# Reshaping a minibinder against a bacterial carrier domain

The target is a bacterial carrier domain-containing protein.

Target sequence: MTAPSADILRNDVDEIIRRIRPDFKGEIKDADRLREDIGLDSLHAMELLSAVTEKYELDVDIEEVQEVKTVGDVVNFLTTTMG

Starting binder sequence: DSNRRRASRESVADIFAALRDFLDDPSSPEALKAAMANLRSAGNHRLIRLVRQFAEELGLTELLRIVLAV

Co-folded model of the target and the binder:
């Protein structure tokens, strides 16, 4: 009910990705794969998870995000977890 | 305290910089220990748990010892 809209969540995710990978060029798209297309290593992926969970005060385990592969998957996970 | 909340959000970047430095040079754990102690002092148990789970999943025994000691 009080969760941010998907657009707001996407903007926040984009900001965090740009902070983690300031050298990434181009548009970030929902279908972009975090590892293969954006180039996040395991530590980058952990930082992304940690930043979004801190911002929204989410209590998640790493096992819950094993199927999150794309930028769109991150937003869908956040929407489902907060919704 | 608004400064506490800001310091907590800024500490995500700090802890991950310290983690990367430690993984690059495990002989120098002091910055990582300080960053973990700051998380504990701030009461950021969610982030501490996530760092612990990261260390467990990757089998990083020395990192795990540091996380548990704080």
């Amino acid at each position: 009910m009080t969760a941010p809209s998907a657009d707001i969540l996407r903007n926040d995710v984009d900001e965090i990705i740009r902070r983690i990978r300031p050298d990434f060029k181009g548009e970030i798209k929902d279908a972009d794969r975090l590892r293969e297309d954006i180039g996040l290593d395991s530590l980058h992926a952990m930082e992304l998870l940690s930043a979004v969970t801190e911002k929204y005060e989410l209590d998640v385990d790493i096992e819950e995000v094993q199927e999150v592969k794309t930028v769109g998957d991150v937003v869908n996970f956040l929407t489902t977890t907060m919704g | 305290d608004s400064n506490r909340r800001r310091a907590s959000r800024e500490s995500v970047a700090d802890i991950f910089a310290a983690l990367r430095d430690f993984l690059d040079d495990p002989s120098s754990p002091e910055a990582l220990k300080a960053a973990m102690a700051n998380l504990r002092s701030a009461g950021n148990h969610r982030l501490i748990r996530l760092v612990r789970q990261f260390a467990e999943e990757l089998g990083l025994t020395e990192l795990l010892r540091i996380v548990l000691a704080v």

Every structure and outcome here is computed, with nothing measured at the bench.

## Helices 1 and 3 at the target's acidic edge

Problem: In binder helix 1, Ser8 grazes target Glu54, and Val12 rests against target Ser50, Ala51 and Glu54. In helix 3, Arg46 lies against target Glu57 and Asp59. What do Ser8→Thr, Val12→Phe and Arg46→Asn do together?

Solution: The mutant comes out far behind in the prediction, with no reliable pose. Phenylalanine may crowd the site, but no single swap can be blamed. The starting design remains the baseline.

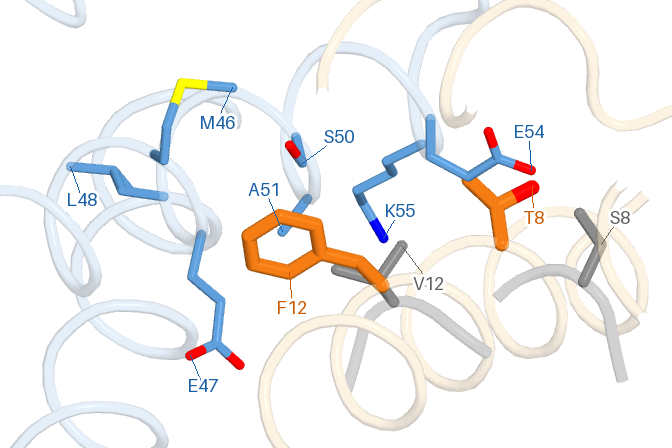
Val12→Phe and Ser8→Thr overlaid on the baseline pose near target Ser50, Ala51 and Glu54, with old side chains gray, new ones orange and target residues blue. The close-ups each come from a single predicted structure, whose polar contacts are dashed; a bond that most other predictions lack is treated as absent in the text.

Problem: What about Arg46→Lys alone, beside target Glu57 and Asp59?

Solution: Predicted binding is sharply reduced, and the binder's placement becomes uncertain. Lysine keeps the charge, so arginine's reach or broad, flat tip probably matters.

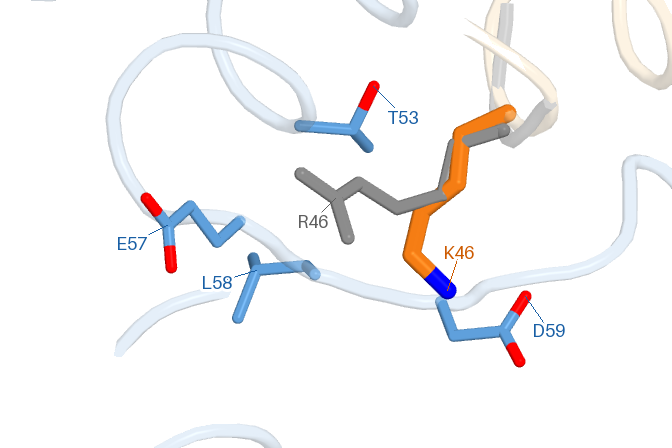
Arg46→Lys on the baseline pose, near target Glu57 and Asp59.

Problem: Binder Arg49 forms salt bridges with target Asp59 and Asp61, while its neighbor Leu50 only brushes target Met46, Leu49, Ser50, Thr53, Val60 and Ile62. How do Arg49→Lys and Leu50→Asn fare?

Solution: The modelled interface improves, and both swaps join the baseline. Lys49 keeps the salt bridges. Asn50 meets target Met46 and hydrogen-bonds to target Ser50 and Thr53, while binder Arg46 also reaches that threonine. Pairing an amide with these hydroxyls plausibly helps, though neither swap is tested alone.

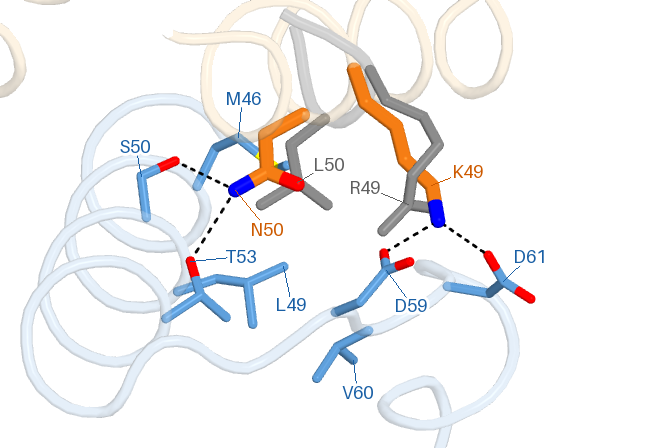
Leu50→Asn and Arg49→Lys with target Met46, Ser50, Thr53, Asp59 and Asp61.

## Around target Ser42 and Leu43

Problem: Farther along binder helix 3, Leu58 skims target Ser42. What follows from Leu58→Glu?

Solution: Predicted binding is improved, so Glu58 is carried forward. It touches target Ser42 just as lightly, leaving the gain unexplained by contacts.

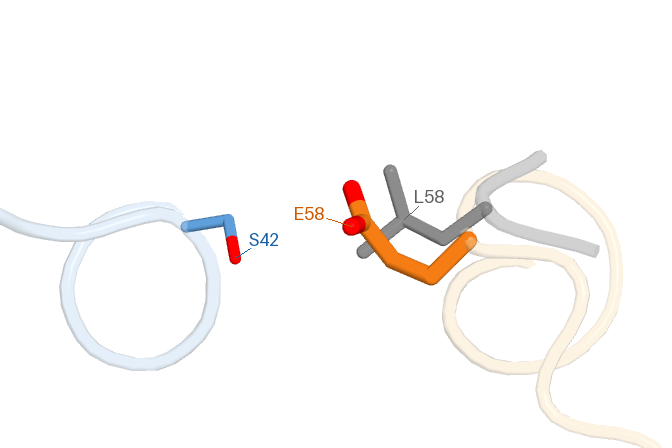
Leu58→Glu beside target Ser42.

Problem: Phe16, in binder helix 1, covers target Leu43, Met46, Glu47 and Ser50. Binder Lys49 pairs with target Asp59 and Asp61. What happens with Phe16→Ala and Lys49→Pro?

Solution: The modelled interface deteriorates badly, leaving no convincing pose. Alanine offers little packing surface, and proline removes a charge and can distort a helix. Either could be responsible.

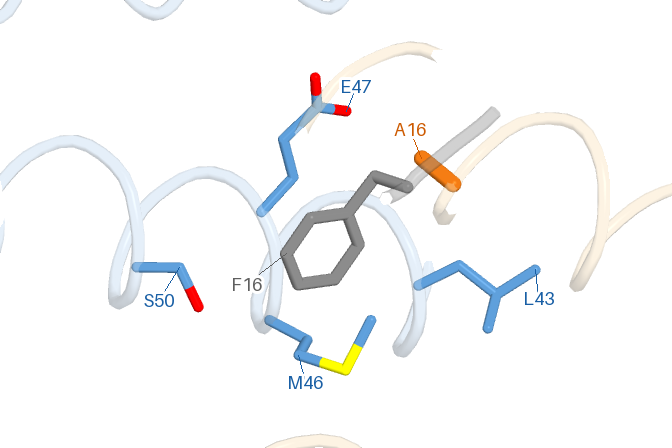
Phe16→Ala with target Leu43, Met46, Glu47 and Ser50.

Problem: Arg20, in binder helix 1, forms a salt bridge with target Asp41, leans on target Leu43 and hydrogen-bonds to target His44. How does Arg20→Val compare?

Solution: This swap is expected to hurt greatly, and no dependable pose emerges. A short, nonpolar side chain presumably cannot replace arginine's polar links.

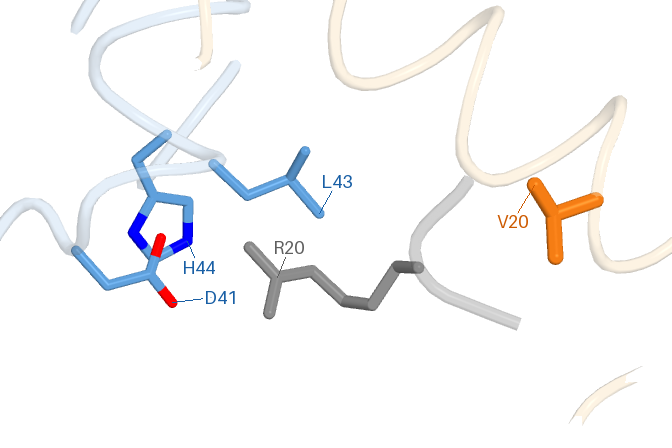
Arg20→Val on the baseline pose, near target Asp41, Leu43 and His44.

## Along helix 1

Problem: Binder Ala13 grazes target Glu47, which binder Phe16 contacts along with target Leu43, Met46 and Ser50. Where do Ala13→Met and Phe16→Arg lead?

Solution: The mutant falls far behind in the prediction and cannot be placed reliably. A charge may sit poorly against target Leu43 and Met46, although the bulkier Met13 could also contribute.

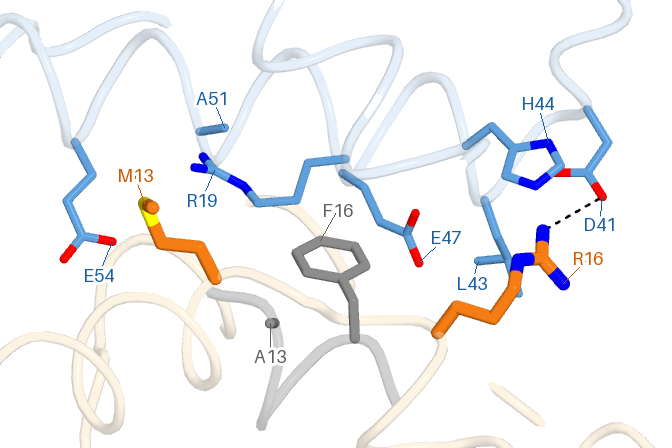
Phe16→Arg and Ala13→Met with target Leu43, His44 and Glu47.

Problem: Binder Arg9 lies against target Arg19 despite their like charges, and binder Phe16 still covers the patch around target Leu43. What do Arg9→Glu and Phe16→Met bring?

Solution: Predicted binding is reduced. Glu9 finds no steady partner, even with its charge reversed, and Met16 retains only target Met46 and Glu47. Binder Leu19 and Val51 gain contact with target Met46 as binder Asn50 loses it. Binder Glu58 hydrogen-bonds to target Ser42, and binder Val12 leaves target Ala51. The lost packing may outweigh the gains.

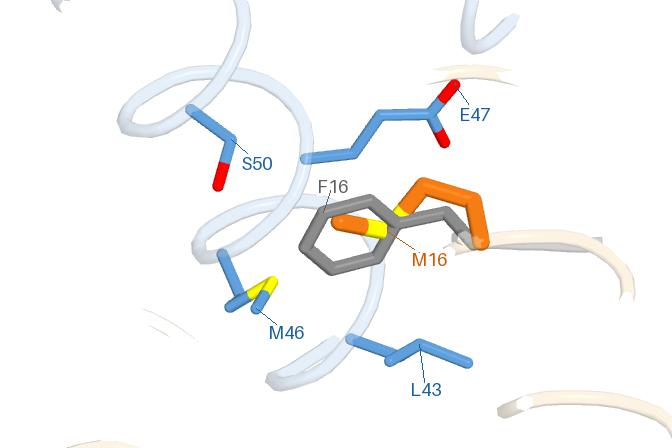
Phe16→Met with target Leu43, Met46, Glu47 and Ser50.

Problem: Binder Arg6 has no steady contact with the target. What does Arg6→Glu do?

Solution: Predicted binding is essentially unchanged, and the baseline keeps Arg6. Glu6 also lacks a partner, which probably explains the indifference.

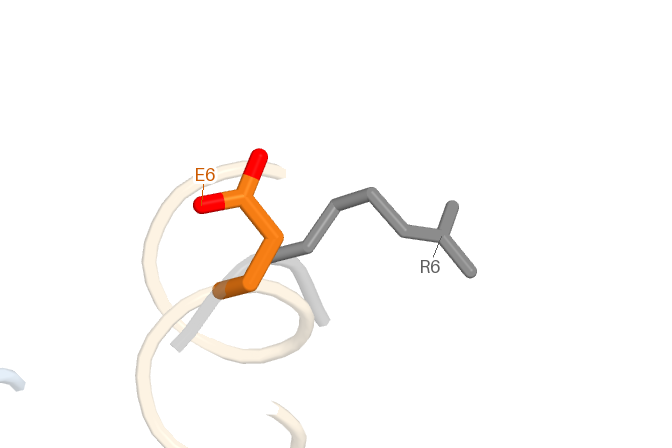
Arg6→Glu, with no target residue near enough to draw.

Problem: Binder Arg5 sits near the like-charged target Lys55, and binder Phe16 contacts target Leu43, Met46, Glu47 and Ser50. Asn44, in a binder loop, hydrogen-bonds to target Glu54. What comes of Arg5→Glu, Phe16→Val and Asn44→Leu?

Solution: This mutant comes out ahead in the prediction and becomes the baseline. Glu5 brushes target Lys55, Val16 rests on target Leu43 and Glu47, and Leu44 grazes target Glu54. Binder Arg4 now reaches target Glu57 and the backbone of target Glu54, and binder Asn50 meets target Leu49. Meanwhile, binder Val12 loses target Ala51 and Glu54, and binder Arg20 loses its hydrogen bond to target His44. Relief of charge repulsion may contribute, but the swaps' effects cannot be separated.

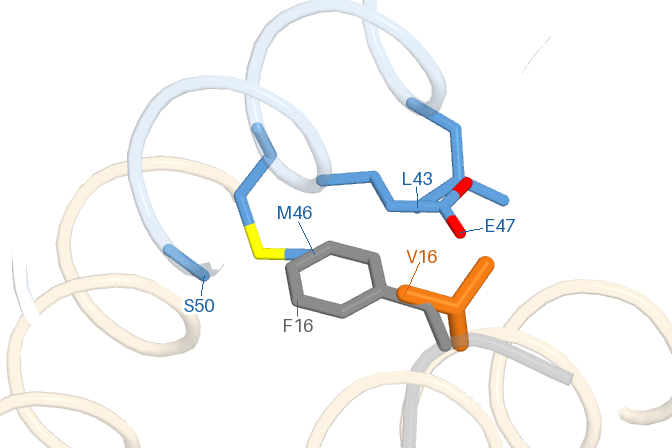
Phe16→Val with target Leu43, Met46, Glu47 and Ser50.

## Charged side chains around the interface

Problem: Glu57, in binder helix 3, lies against target Ile62. How does Glu57→Leu fare?

Solution: Predicted binding drops steeply, with no trustworthy pose. Leucine looks a natural partner for isoleucine, so that contact does not explain the result.

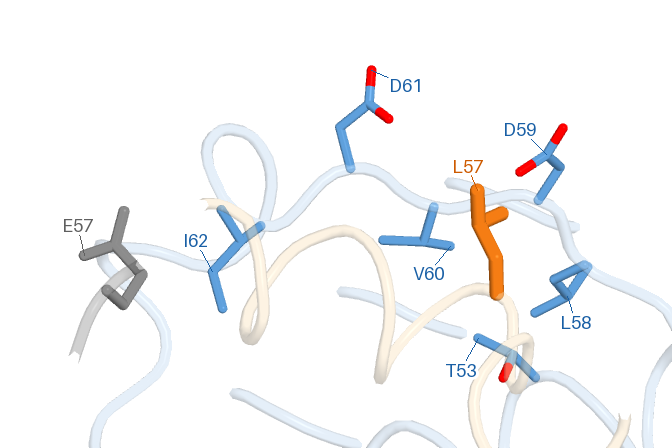
Binder Glu57→Leu on the baseline pose, near target Asp61 and Ile62.

Problem: Binder Glu5 skims target Lys55, while binder Arg20 pairs with target Asp41 and leans on target Leu43. What about Glu5→Gln with Arg20→Ser?

Solution: The pair is expected to hurt severely, and the binder finds no clear placement. Losing the salt bridge is a likely cause, as with valine, though Gln5 may share the blame.

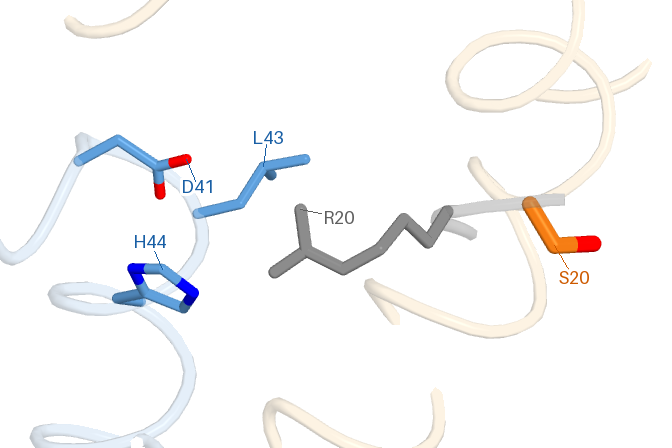
Arg20→Ser with target Asp41, Leu43 and His44.

Problem: Arg4, in binder helix 1, hydrogen-bonds to the backbone of target Glu54 and forms a salt bridge with target Glu57. The binder's own Glu57 touches target Ile62. What do Arg4→Pro and Glu57→Leu do?

Solution: The prediction puts this mutant far behind, without a reliable pose. Proline cannot make arginine's bonds, but Leu57 alone already causes a large drop, so proline's cost is unknown.

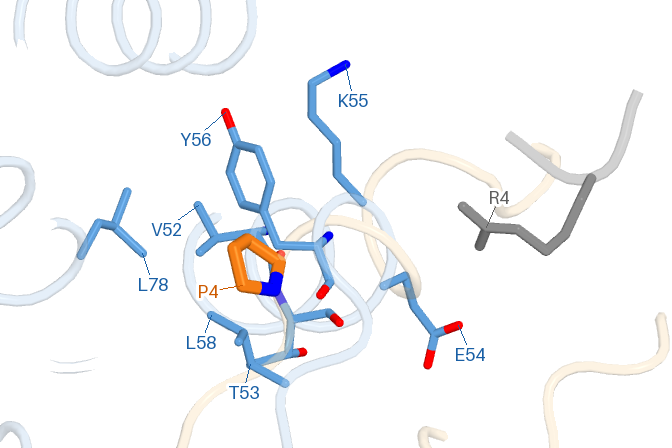
Arg4→Pro on the baseline pose, near target Glu54 and Lys55.

Problem: Binder Arg20 engages target Asp41 and Leu43, and Val51, in binder helix 3, touches target Met46. How do Arg20→Gln and Val51→Phe compare?

Solution: The modelled interface deteriorates sharply, and the pose is uncertain. Neutral glutamine cannot form the salt bridge, and phenylalanine may overfill its space, so both are suspects.

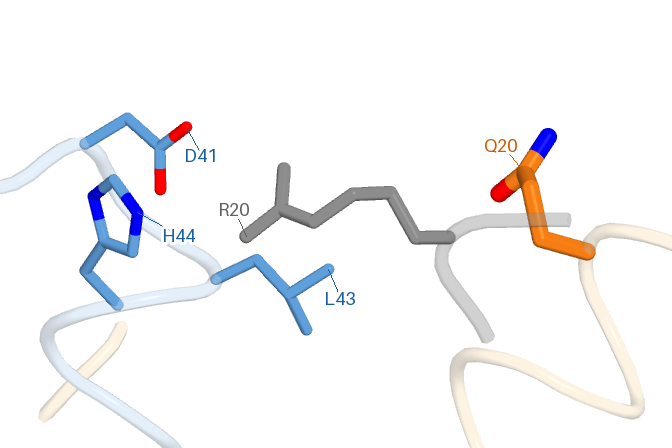
Arg20→Gln on the baseline pose, near target Asp41, Leu43 and His44.

## Around target Glu54 and Lys55

Problem: Binder Glu5 and Leu44 graze target Lys55 and Glu54, respectively. Binder Arg46 now forms a salt bridge with target Glu54 and rests on target Glu57. What follows from Glu5→Gln, Leu44→Met and Arg46→Glu?

Solution: Predicted binding is greatly reduced, and the binder docks differently. Gln5 meets target Asp59, Met44 has no steady partner, and Glu46 lies against target Ile62 and the like-charged target Glu63. Repulsion from the original acidic site may drive the shift.

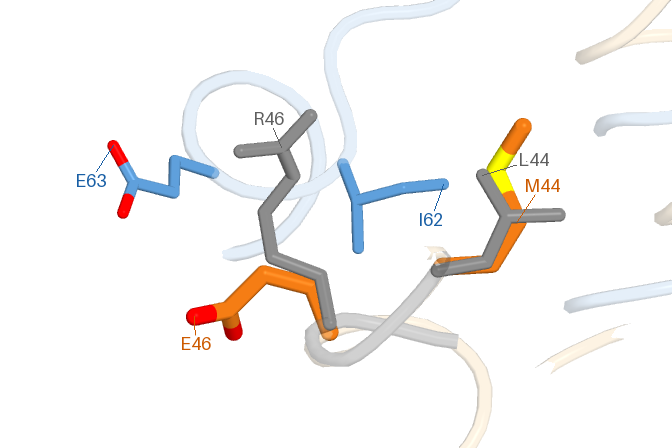
Arg46→Glu and Leu44→Met near target Ile62 and Glu63, with the baseline binder overlaid on the mutant's pose.

Problem: Binder Val12 touches target Ser50, while His45, in binder helix 3, has no steady target contact. What happens with Val12→Ile and His45→Pro?

Solution: The mutant lands far behind in the prediction, lacking a convincing pose. Position 12 may have little room, consistent with the earlier phenylalanine mutant, or proline may disturb helix 3.

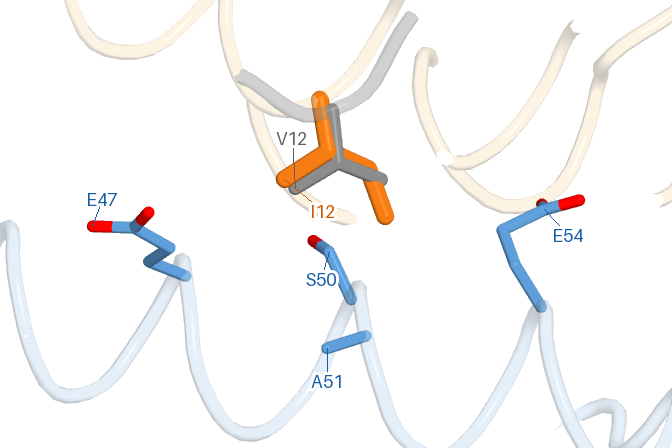
Val12→Ile on the baseline pose, near target Ser50, Ala51 and Glu54.

Problem: Binder Ser8 rests on target Glu54, and binder Arg9 still adjoins target Arg19. What do Ser8→Met and Arg9→Leu bring?

Solution: The modelled interface deteriorates. Met8 contacts target Glu54 and Lys55, and Leu9 contacts target Arg19 and Ala51. Binder Glu5, Val12 and Arg20 gain contacts with target Lys55, Glu47 and His44, respectively. However, binder Arg4 loses its backbone hydrogen bond and its packing against target Glu57, and binder Asn50 leaves target Leu49. Those losses may matter more than the additions.

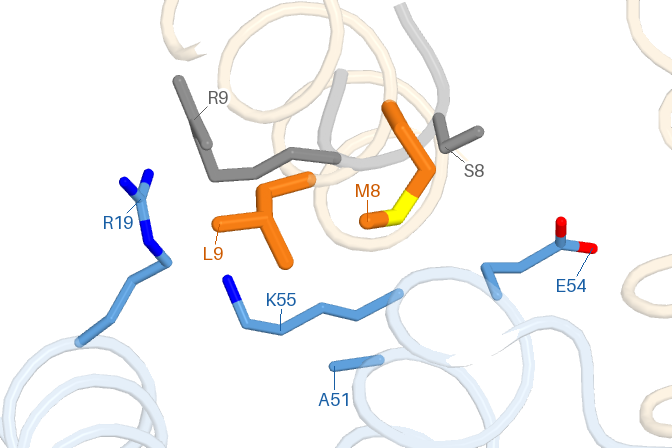
Ser8→Met and Arg9→Leu with target Arg19, Ala51, Glu54 and Lys55.

## The whole interface

The best design carries Arg5→Glu, Phe16→Val, Asn44→Leu, Arg49→Lys, Leu50→Asn and Leu58→Glu. It comes out far ahead of the start in the prediction, with a confidently modelled interface.

Final binder sequence: DSNRERASRESVADIVAALRDFLDDPSSPEALKAAMANLRSAGLHRLIKNVRQFAEEEGLTELLRIVLAV

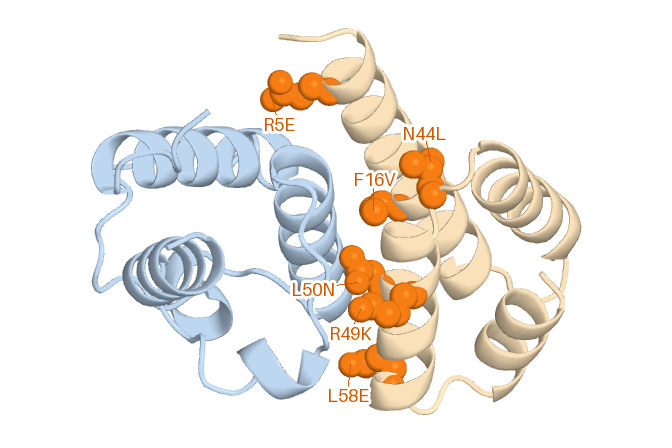
The final complex, with the target pale blue, the binder pale orange and side chains that differ from the start as orange spheres.

The predictions favor positive side chains facing the target's acids: binder Arg20 at target Asp41, binder Arg4 and Arg46 at target Glu54 and Glu57, and binder Lys49 at target Asp59 and Asp61. Single swaps support arginine at positions 20 and 46, and at 46 even lysine falls well short.

Between these anchors, they favor nonpolar packing from binder Val16, Leu19, Val51 and Phe54 around target Leu43 and Met46, with binder Val12 against target Ser50. Position 16 need not be aromatic. Polar partners complete the fit: binder Asn50 bonds to target Ser50 and Thr53, and binder Gln53 to the backbone of target Ile62.

The predictions argue against replacing the arginine anchors or putting leucine in place of binder Glu57. More tentatively, since these swaps come in combinations, they disfavor helix prolines, extra bulk at binder positions 12 and 51, alanine or arginine at 16, and replacing binder Arg9 merely to remove a like-charge pairing.